# Changing a minibinder's interface with a metalloendopeptidase

The target is a metalloendopeptidase: MEQHNDHRLREGYERLLERMQDGANELTWDNLQKDLDDAVAFEAELEEYTKDELALLRAWVERDLKDMRYYMADTGKQVASWLGIDIDGLSRRVAESLLSIADRSVVDRERFEDDLEAARADYCEGEMAAPGLMACVHCDAQVMLNEVSRLEPCHQCGHRYFYRFPNKIIET

The starting minibinder: SKEFERIMQYLKKKIRAAVYREDIPELKRILEELQDTLDATKDEAEKMMLYEVMQFVFIMIFKFKRLQ

Backbone model:
């Protein structure tokens, strides 16, 4: 019973994410939001998921897209610098893609920092999350998701809540 | 550790080249190498660096798939 719902929601999450990855629009935050709305509308037309299920899936995907935005605004830039990636050396399309999510004023950066603090414990056991690094709110145990997965209780302490990107910066 | 630094300098060059070429299959192979390195790494600071680099590669794959 639980595994049926788990597989069903995982598949729904993956389908939405794939539609987001295959979108043709310019890669901006506004367009990602629009593409997500379009993907949800498409899934609604298929009638394979209920309205409540689609609302959950949308919220989960949007949360992960927001985390991607936060990562690219700070930590991702530090990793890119460490890699020696020169934006002028990339194709114009790729360079614009890398900058579009982080192309914001001081106001957006200030709001991003506030959102990052508010996002601590944004993830809960039983929710779907995209691949990437997570940490337990209670014991800071590291969890790496290799694929879209339903979050399980912390393997170290059993706690239910998780966060991404704990304000750690790669110093080079 | 010296071995970790050597591996990371090697992977650094591979990641940079794959990003410039928008080479999604190579980026996926690099993720496997990063995972293997992570599995063999015990130092927490080195593990954190690996996690952050892996997250970058995940995001590059996402962006490049969208640009195709």
């Amino acid at each position: 019973m639980e595994q049926h719902n788990d597989h069903r929601l995982r598949e729904g999450y993956e389908r939405l994410l794939e539609r987001m990855q295959d979108g043709a629009n310019e890669l901006t935050w506004d367009n990602l939001q629009k593409d997500l709305d379009d993907a949800v509308a498409f899934e609604a037309e298929l009638e394979e998921y209920t309205k409540d299920e689609l609302a959950l899936l949308r919220a989960w995907v949007e949360r992960d897209l927001k985390d991607m935005r936060y990562y690219m605004a700070d930590t991702g830039k530090q990793v890119a610098s460490w890699l020696g990636i020169d934006i002028d050396g990339l194709s114009r399309r790729v360079a614009e893609s890398l900058l579009s999510i982080a192309d914001r004023s001081v106001v957006d950066r200030e709001r991003f920092e506030d959102d990052l603090e508010a996002a601590r414990a944004d993830y809960c056991e039983g929710e779907m999350a995209a691949p990437g690094l997570m940490a337990c709110v209670h014991c800071d145990a590291q969890v790496m998701l290799n694929e879209v997965s339903r979050l399980e209780p912390c393997h170290q302490c059993g706690h239910r809540y998780f966060y991404r990107f704990p304000n750690k910066i790669i110093e080079t | 550790s010296k071995e970790f630094e050597r591996i990371m300098q090697y992977l650094k060059k591979k990641i940079r080249a794959a990003v410039y070429r928008e080479d999604i299959p190579e980026l996926k192979r690099i993720l496997e190498e990063l995972q293997d390195t992570l599995d063999a790494t015990k130092d927490e600071a080195e593990k954190m660096m690996l996690y952050e680099v892996m997250q970058f590669v995940f995001i590059m794959i996402f962006k490049f798939k969208r640009l195709q």

All structures and outcomes here are computed predictions, and none is measured in an assay.

## Helix 1 and helix 3

What happens when the binder takes K12L in helix 1 and L67Y at the end of helix 3?

The predicted effect is strongly negative, so the starting design remains the baseline. There, K12 hydrogen-bonds to the backbone of target W82, while L67 rests against target R93 and V94. A leucine side chain cannot hydrogen-bond, and tyrosine may be too bulky, but the variant has no reliable pose to confirm either idea.

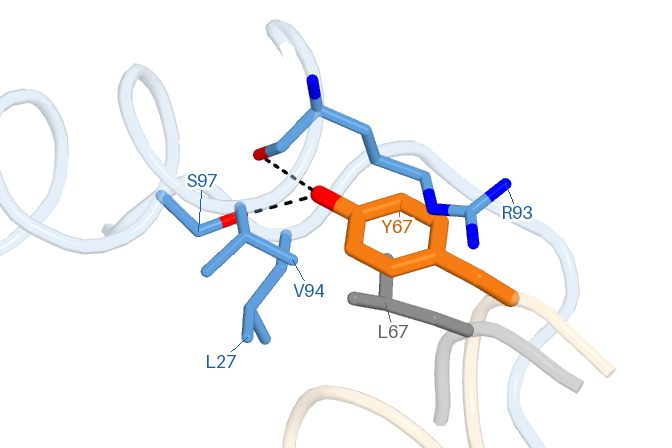
L67Y beside target L27, R93, V94 and S97, with the old side chain gray, the new one orange and target residues blue. Dashes in these pictures mark polar contacts in a single prediction; some don't hold up in repeat predictions, and the text doesn't count them.

How does the binder fare with M49E and F62V, both in helix 3?

The pair is predicted to weaken binding greatly and is dropped. In the baseline, M49 lies against target W82, and F62 meets target L17, M20, Q21 and M68. Adding charge at one largely nonpolar contact and shrinking another could both be costly, though the variant cannot be placed with confidence.

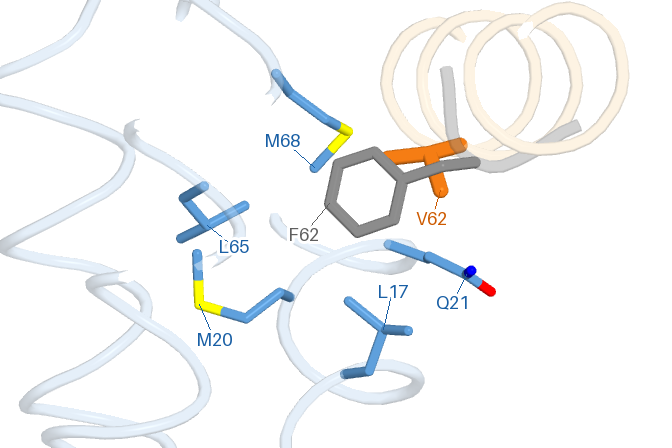
F62V with target L17, M20, Q21, L65 and M68.

What comes of V19I in helix 1 with F64H in helix 3?

Predicted binding is essentially unchanged, and the baseline stands. Isoleucine, branched and nonpolar like valine, keeps the contact with target I85. Histidine gives up the phenylalanine's contact with target V94, which suggests that this contact is dispensable.

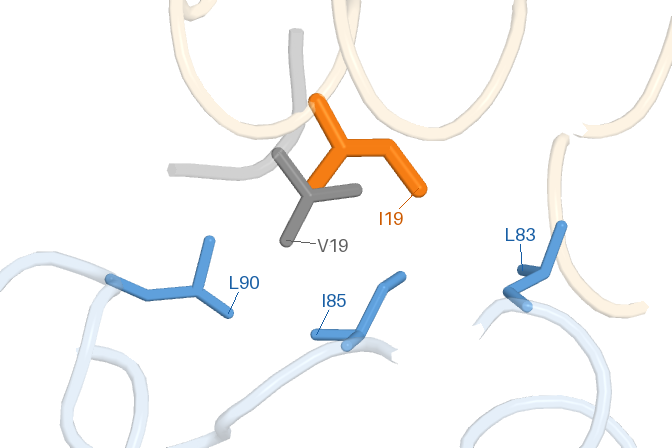
V19I near target L83, I85 and L90.

And if V19L is paired with Y51D in helix 3?

This round is expected to reduce affinity and is set aside. Baseline Y51 spreads its ring across target L133, Q142 and M144, a surface that a short, charged aspartate would cover poorly. Leucine might also fit target I85 differently from valine. With the new pose uncertain, neither change can be singled out.

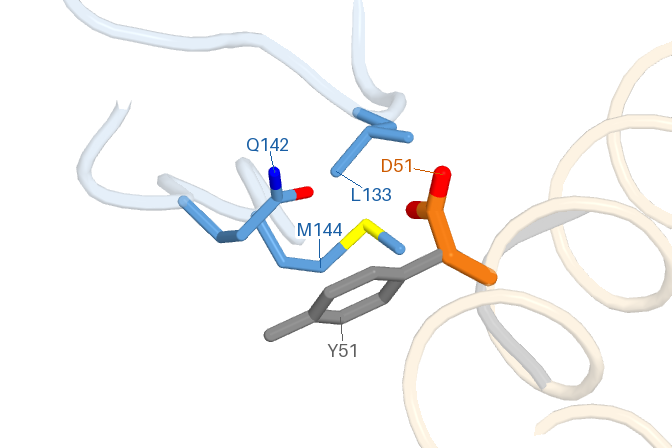
Y51D laid onto the earlier design's pose, beside target L133, Q142 and M144.

## Helix 3 near target L27 and M68

What do I59V and K63I, a helical turn apart, do together?

They are predicted to strengthen binding greatly and become the new baseline. The smaller V59 keeps target M68 and M72 but loses Y71 in this model. I63 gives up lysine's hydrogen bond to the backbone of target S97, retains target L27 and adds L98. Nearby, binder F56 gains target M72, and binder L67 gains target L27. A nonpolar side chain plausibly suits the space between two leucines better than lysine does, although the gain belongs to the pair.

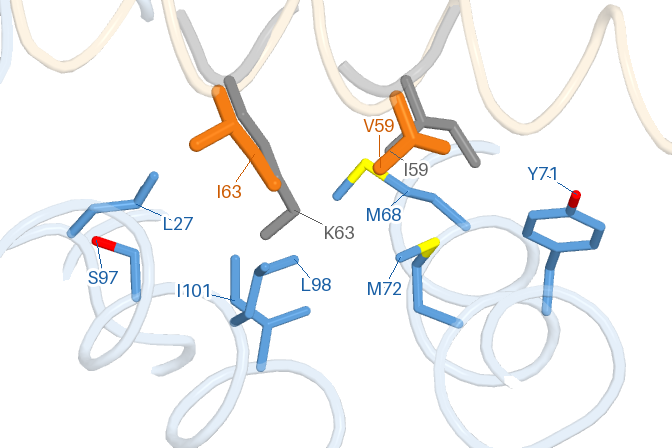
K63I and I59V among target L27, M68, Y71, M72, S97 and L98.

How does this baseline respond to Q55M and F62I?

The predicted effect is negative, and neither change is kept. M55 touches target Y71 just as glutamine does. Binder F62, which now sits against target L32 and M68, trades L32 for Q21 on becoming isoleucine. Losing the broad ring may matter, but so may the change at 55.

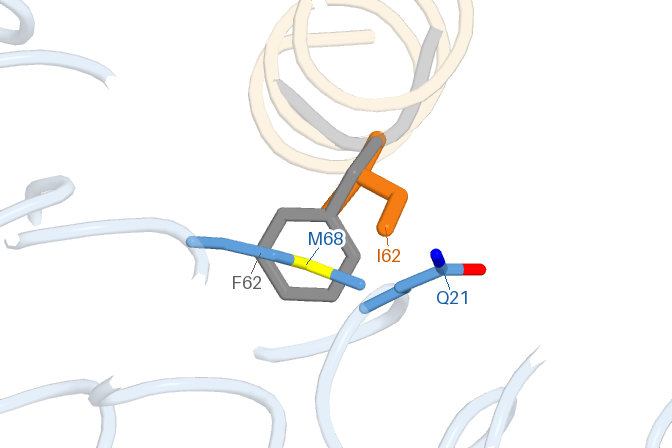
F62I beside target Q21 and M68, with the old binder laid onto the new pose.

## Helix 1, its loop and the polar positions of helix 3

What follows from placing two serines, I15S in helix 1 and E22S in the loop after it?

They are predicted to impair binding severely, so the baseline holds. S15 only grazes target L83, where isoleucine sits snugly, and S22 loses glutamate's hydrogen bond to target S91. Binder R16 also loses its bond to the backbone of target L83. Serine seems too short for either role.

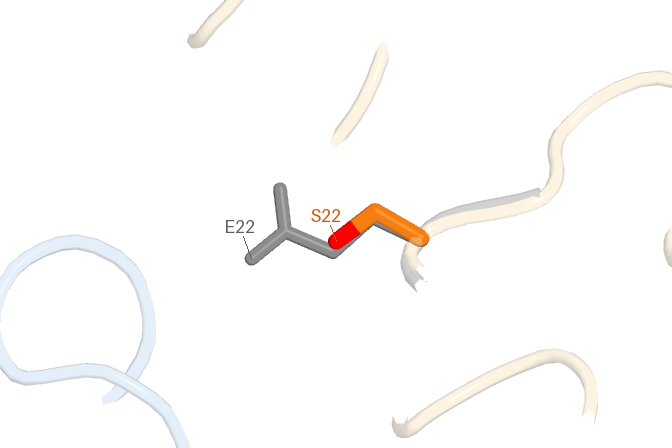
E22S with the old binder laid onto the new pose and no target residue close enough to draw.

What is the result of Q55E with R66M, both in helix 3?

The pair is expected to enhance affinity and is carried forward as the baseline. E55 stays against target Y71. M66 gives up arginine's salt bridge to target D35 and hydrogen bond to the backbone of target M20, and lies along target M20, Q21 and L27. Binder F62 also gains target L65. Flexible, nonpolar methionine may suit this patch well enough to outweigh the lost polar bonds, though this round cannot separate the two changes.

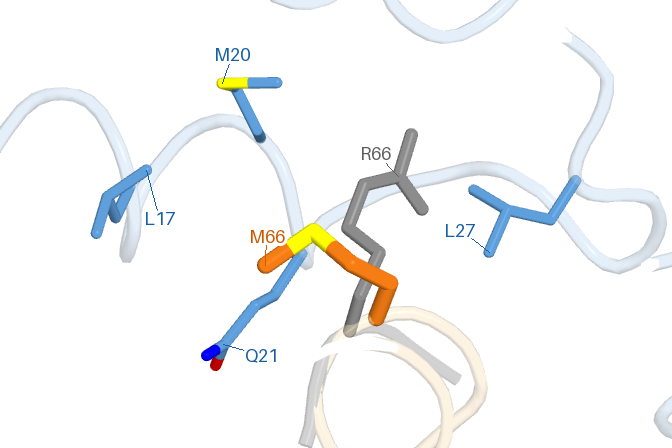
R66M with target L17, M20, Q21 and L27, the old binder laid onto the new pose.

Where do Q9W in helix 1 and K65Q in helix 3 leave the design?

The predicted effect is neutral, and the baseline stays. Q9 only brushes target W82, and tryptophan finds no lasting contact in its place. Lysine and glutamine at 65 both merely skim target Q21. Both positions appear peripheral.

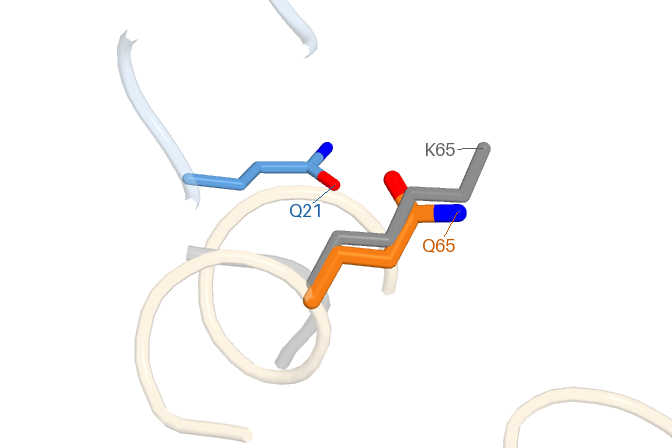
K65Q beside target Q21.

## Along the face of helix 3

What happens with M54I and F62Y?

These changes are predicted to weaken binding and are discarded. I54 keeps target M144 and adds L133. Y62 keeps target L65 and M68 but exchanges L32 for L17, while binder I63 loses target L98. The added hydroxyl may sit awkwardly among nonpolar residues, or the branched isoleucine may alter the fit.

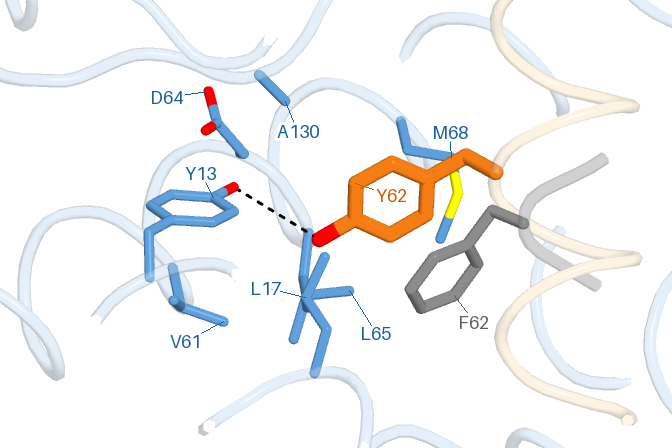
F62Y among target Y13, L17, V61, D64, L65 and M68.

How about E55H combined with F62Q?

Expected affinity stays about level, leaving the baseline in place. Q62 exchanges the ring's contacts with target L32, L65 and M68 for L17. H55 keeps target Y71, reaches G132 and hydrogen-bonds to the backbone of L133. Gains at 55 may offset losses at 62; in any case, phenylalanine is not indispensable in this combination.

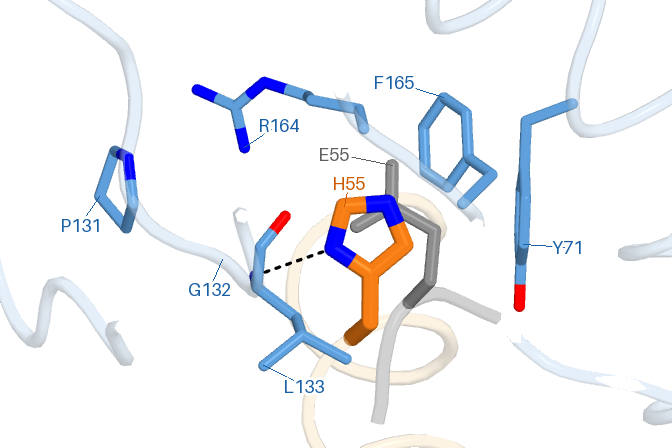
E55H with target Y71, P131, G132 and L133.

What do Q35I in helix 2 and M66I in helix 3 bring?

The predicted effect is negative, so M66 and Q35 stay. I35 loses glutamine's faint contact with target M144 and N146, while I66 meets the same target M20, Q21 and L27 as methionine. These contacts do not clearly explain the decline.

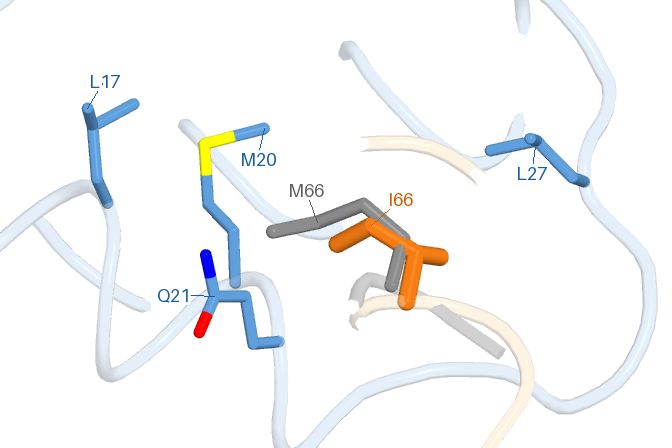
M66I beside target L17, M20, Q21 and L27.

What if L11E in helix 1 accompanies E55Q, a return to the starting residue?

Predicted binding hardly moves, and the baseline is retained. Position 11 has no stable contact with the target in either form, and both residues at 55 lie against target Y71. The charge at 55 thus seems unimportant, pointing to R66M as the likelier source of the earlier gain.

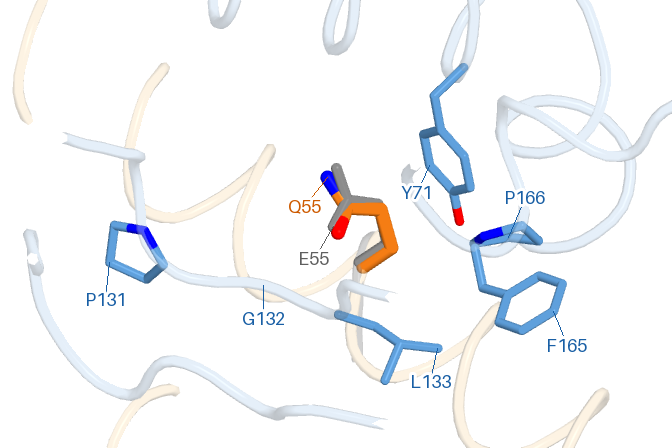
E55Q near target Y71, P131, G132 and L133.

## Around target W82 and the flanking patches

How do R16M in helix 1 and F62L in helix 3 affect the design?

They are expected to reduce affinity and are not adopted. M16 still touches target G84 but cannot make arginine's hydrogen bond to the backbone of target L83. L62 holds target M68 while losing L32 and L65. Binder Y51 also loses target L133, and binder F58 loses target P131 and G132, so the cost may be spread across the interface.

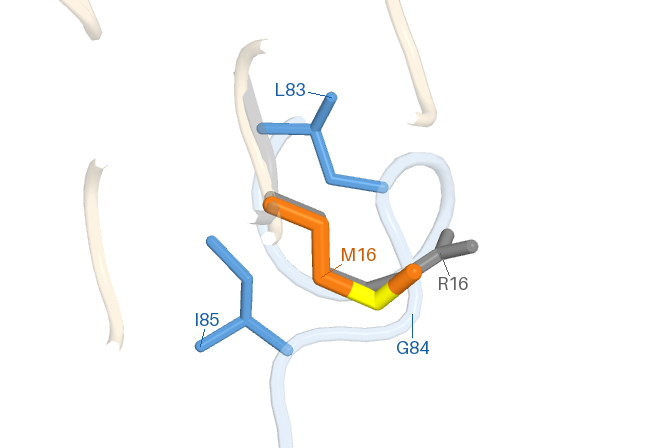
R16M beside target L83, G84 and I85.

What is the effect of M49F and E52L, early in helix 3?

No appreciable change in binding is predicted, and the baseline remains. F49 takes over methionine's contact with target W82. L52 keeps both the contact with target T75 and the hydrogen bond to target Y71. That bond uses the binder's backbone, so it does not need a glutamate side chain.

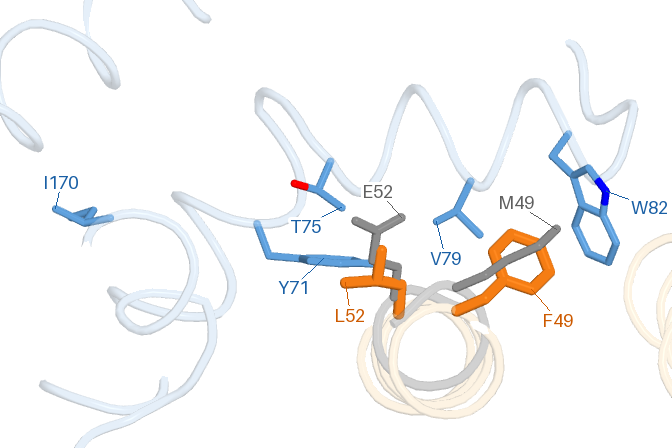
E52L and M49F with target Y71, T75, V79, W82 and I170.

What happens when two tyrosines are replaced, Y20D in helix 1 and Y51V in helix 3?

This round is predicted to impair binding, and both tyrosines stay. Y20 covers target I85, G89 and L90 and hydrogen-bonds to the backbone of D86, whereas aspartate scarcely reaches L90. V51 loses the hold on target L133, Q142 and M144. Both replacements are probably too short to span these surfaces.

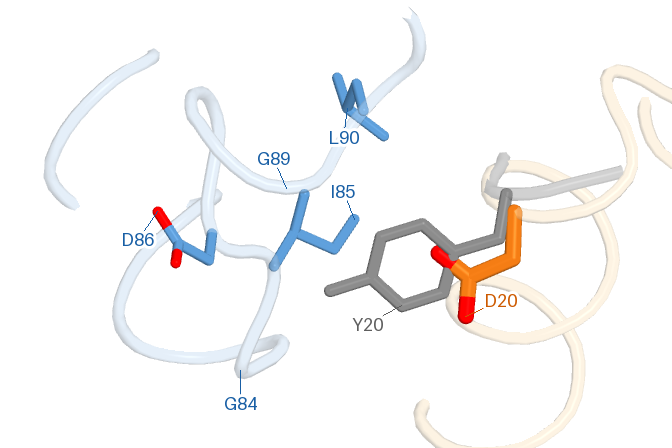
Y20D beside target G84, I85, D86, G89 and L90.

## The whole interface

The best design carries I59V, K63I, Q55E and R66M, and is predicted to bind far better than the start, with a confidently modelled interface.

Its sequence: SKEFERIMQYLKKKIRAAVYREDIPELKRILEELQDTLDATKDEAEKMMLYEVMEFVFVMIFIFKMLQ

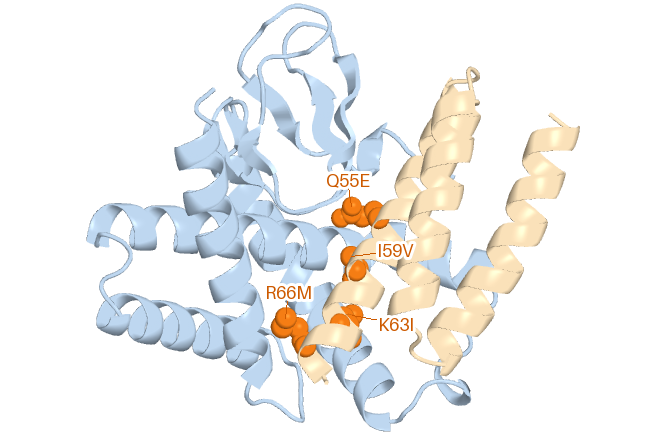
The final complex, with the target pale blue, the binder pale orange and the side chains that differ from the start as orange spheres.

The predictions favor a largely nonpolar face on binder helix 3: compact V59 against target M68, Y71 and M72, I63 between target L27 and L98, and flexible M66 along target M20, Q21 and L27. Binder F56 lies broadly across the target from Y71 to I85, though no round tests it. Phenylalanine is the best-supported choice at binder position 62. Pairs containing valine, isoleucine, leucine or tyrosine there all fare worse, and only glutamine alongside H55 holds level.

Around this core, the predictions favor keeping the binder's large rings at Y20 and Y51, nonpolar side chains at 15, 49 and 67, and hydrogen-bonding side chains at K12, R16 and E22. Binder positions 9, 11, 52, 64 and 65 tolerate the replacements tried, and 55 accepts glutamate or glutamine. Because the changes come in pairs, each preference is an inference, but the predictions argue against shortening side chains that span the target's nonpolar patches or putting charge in their place.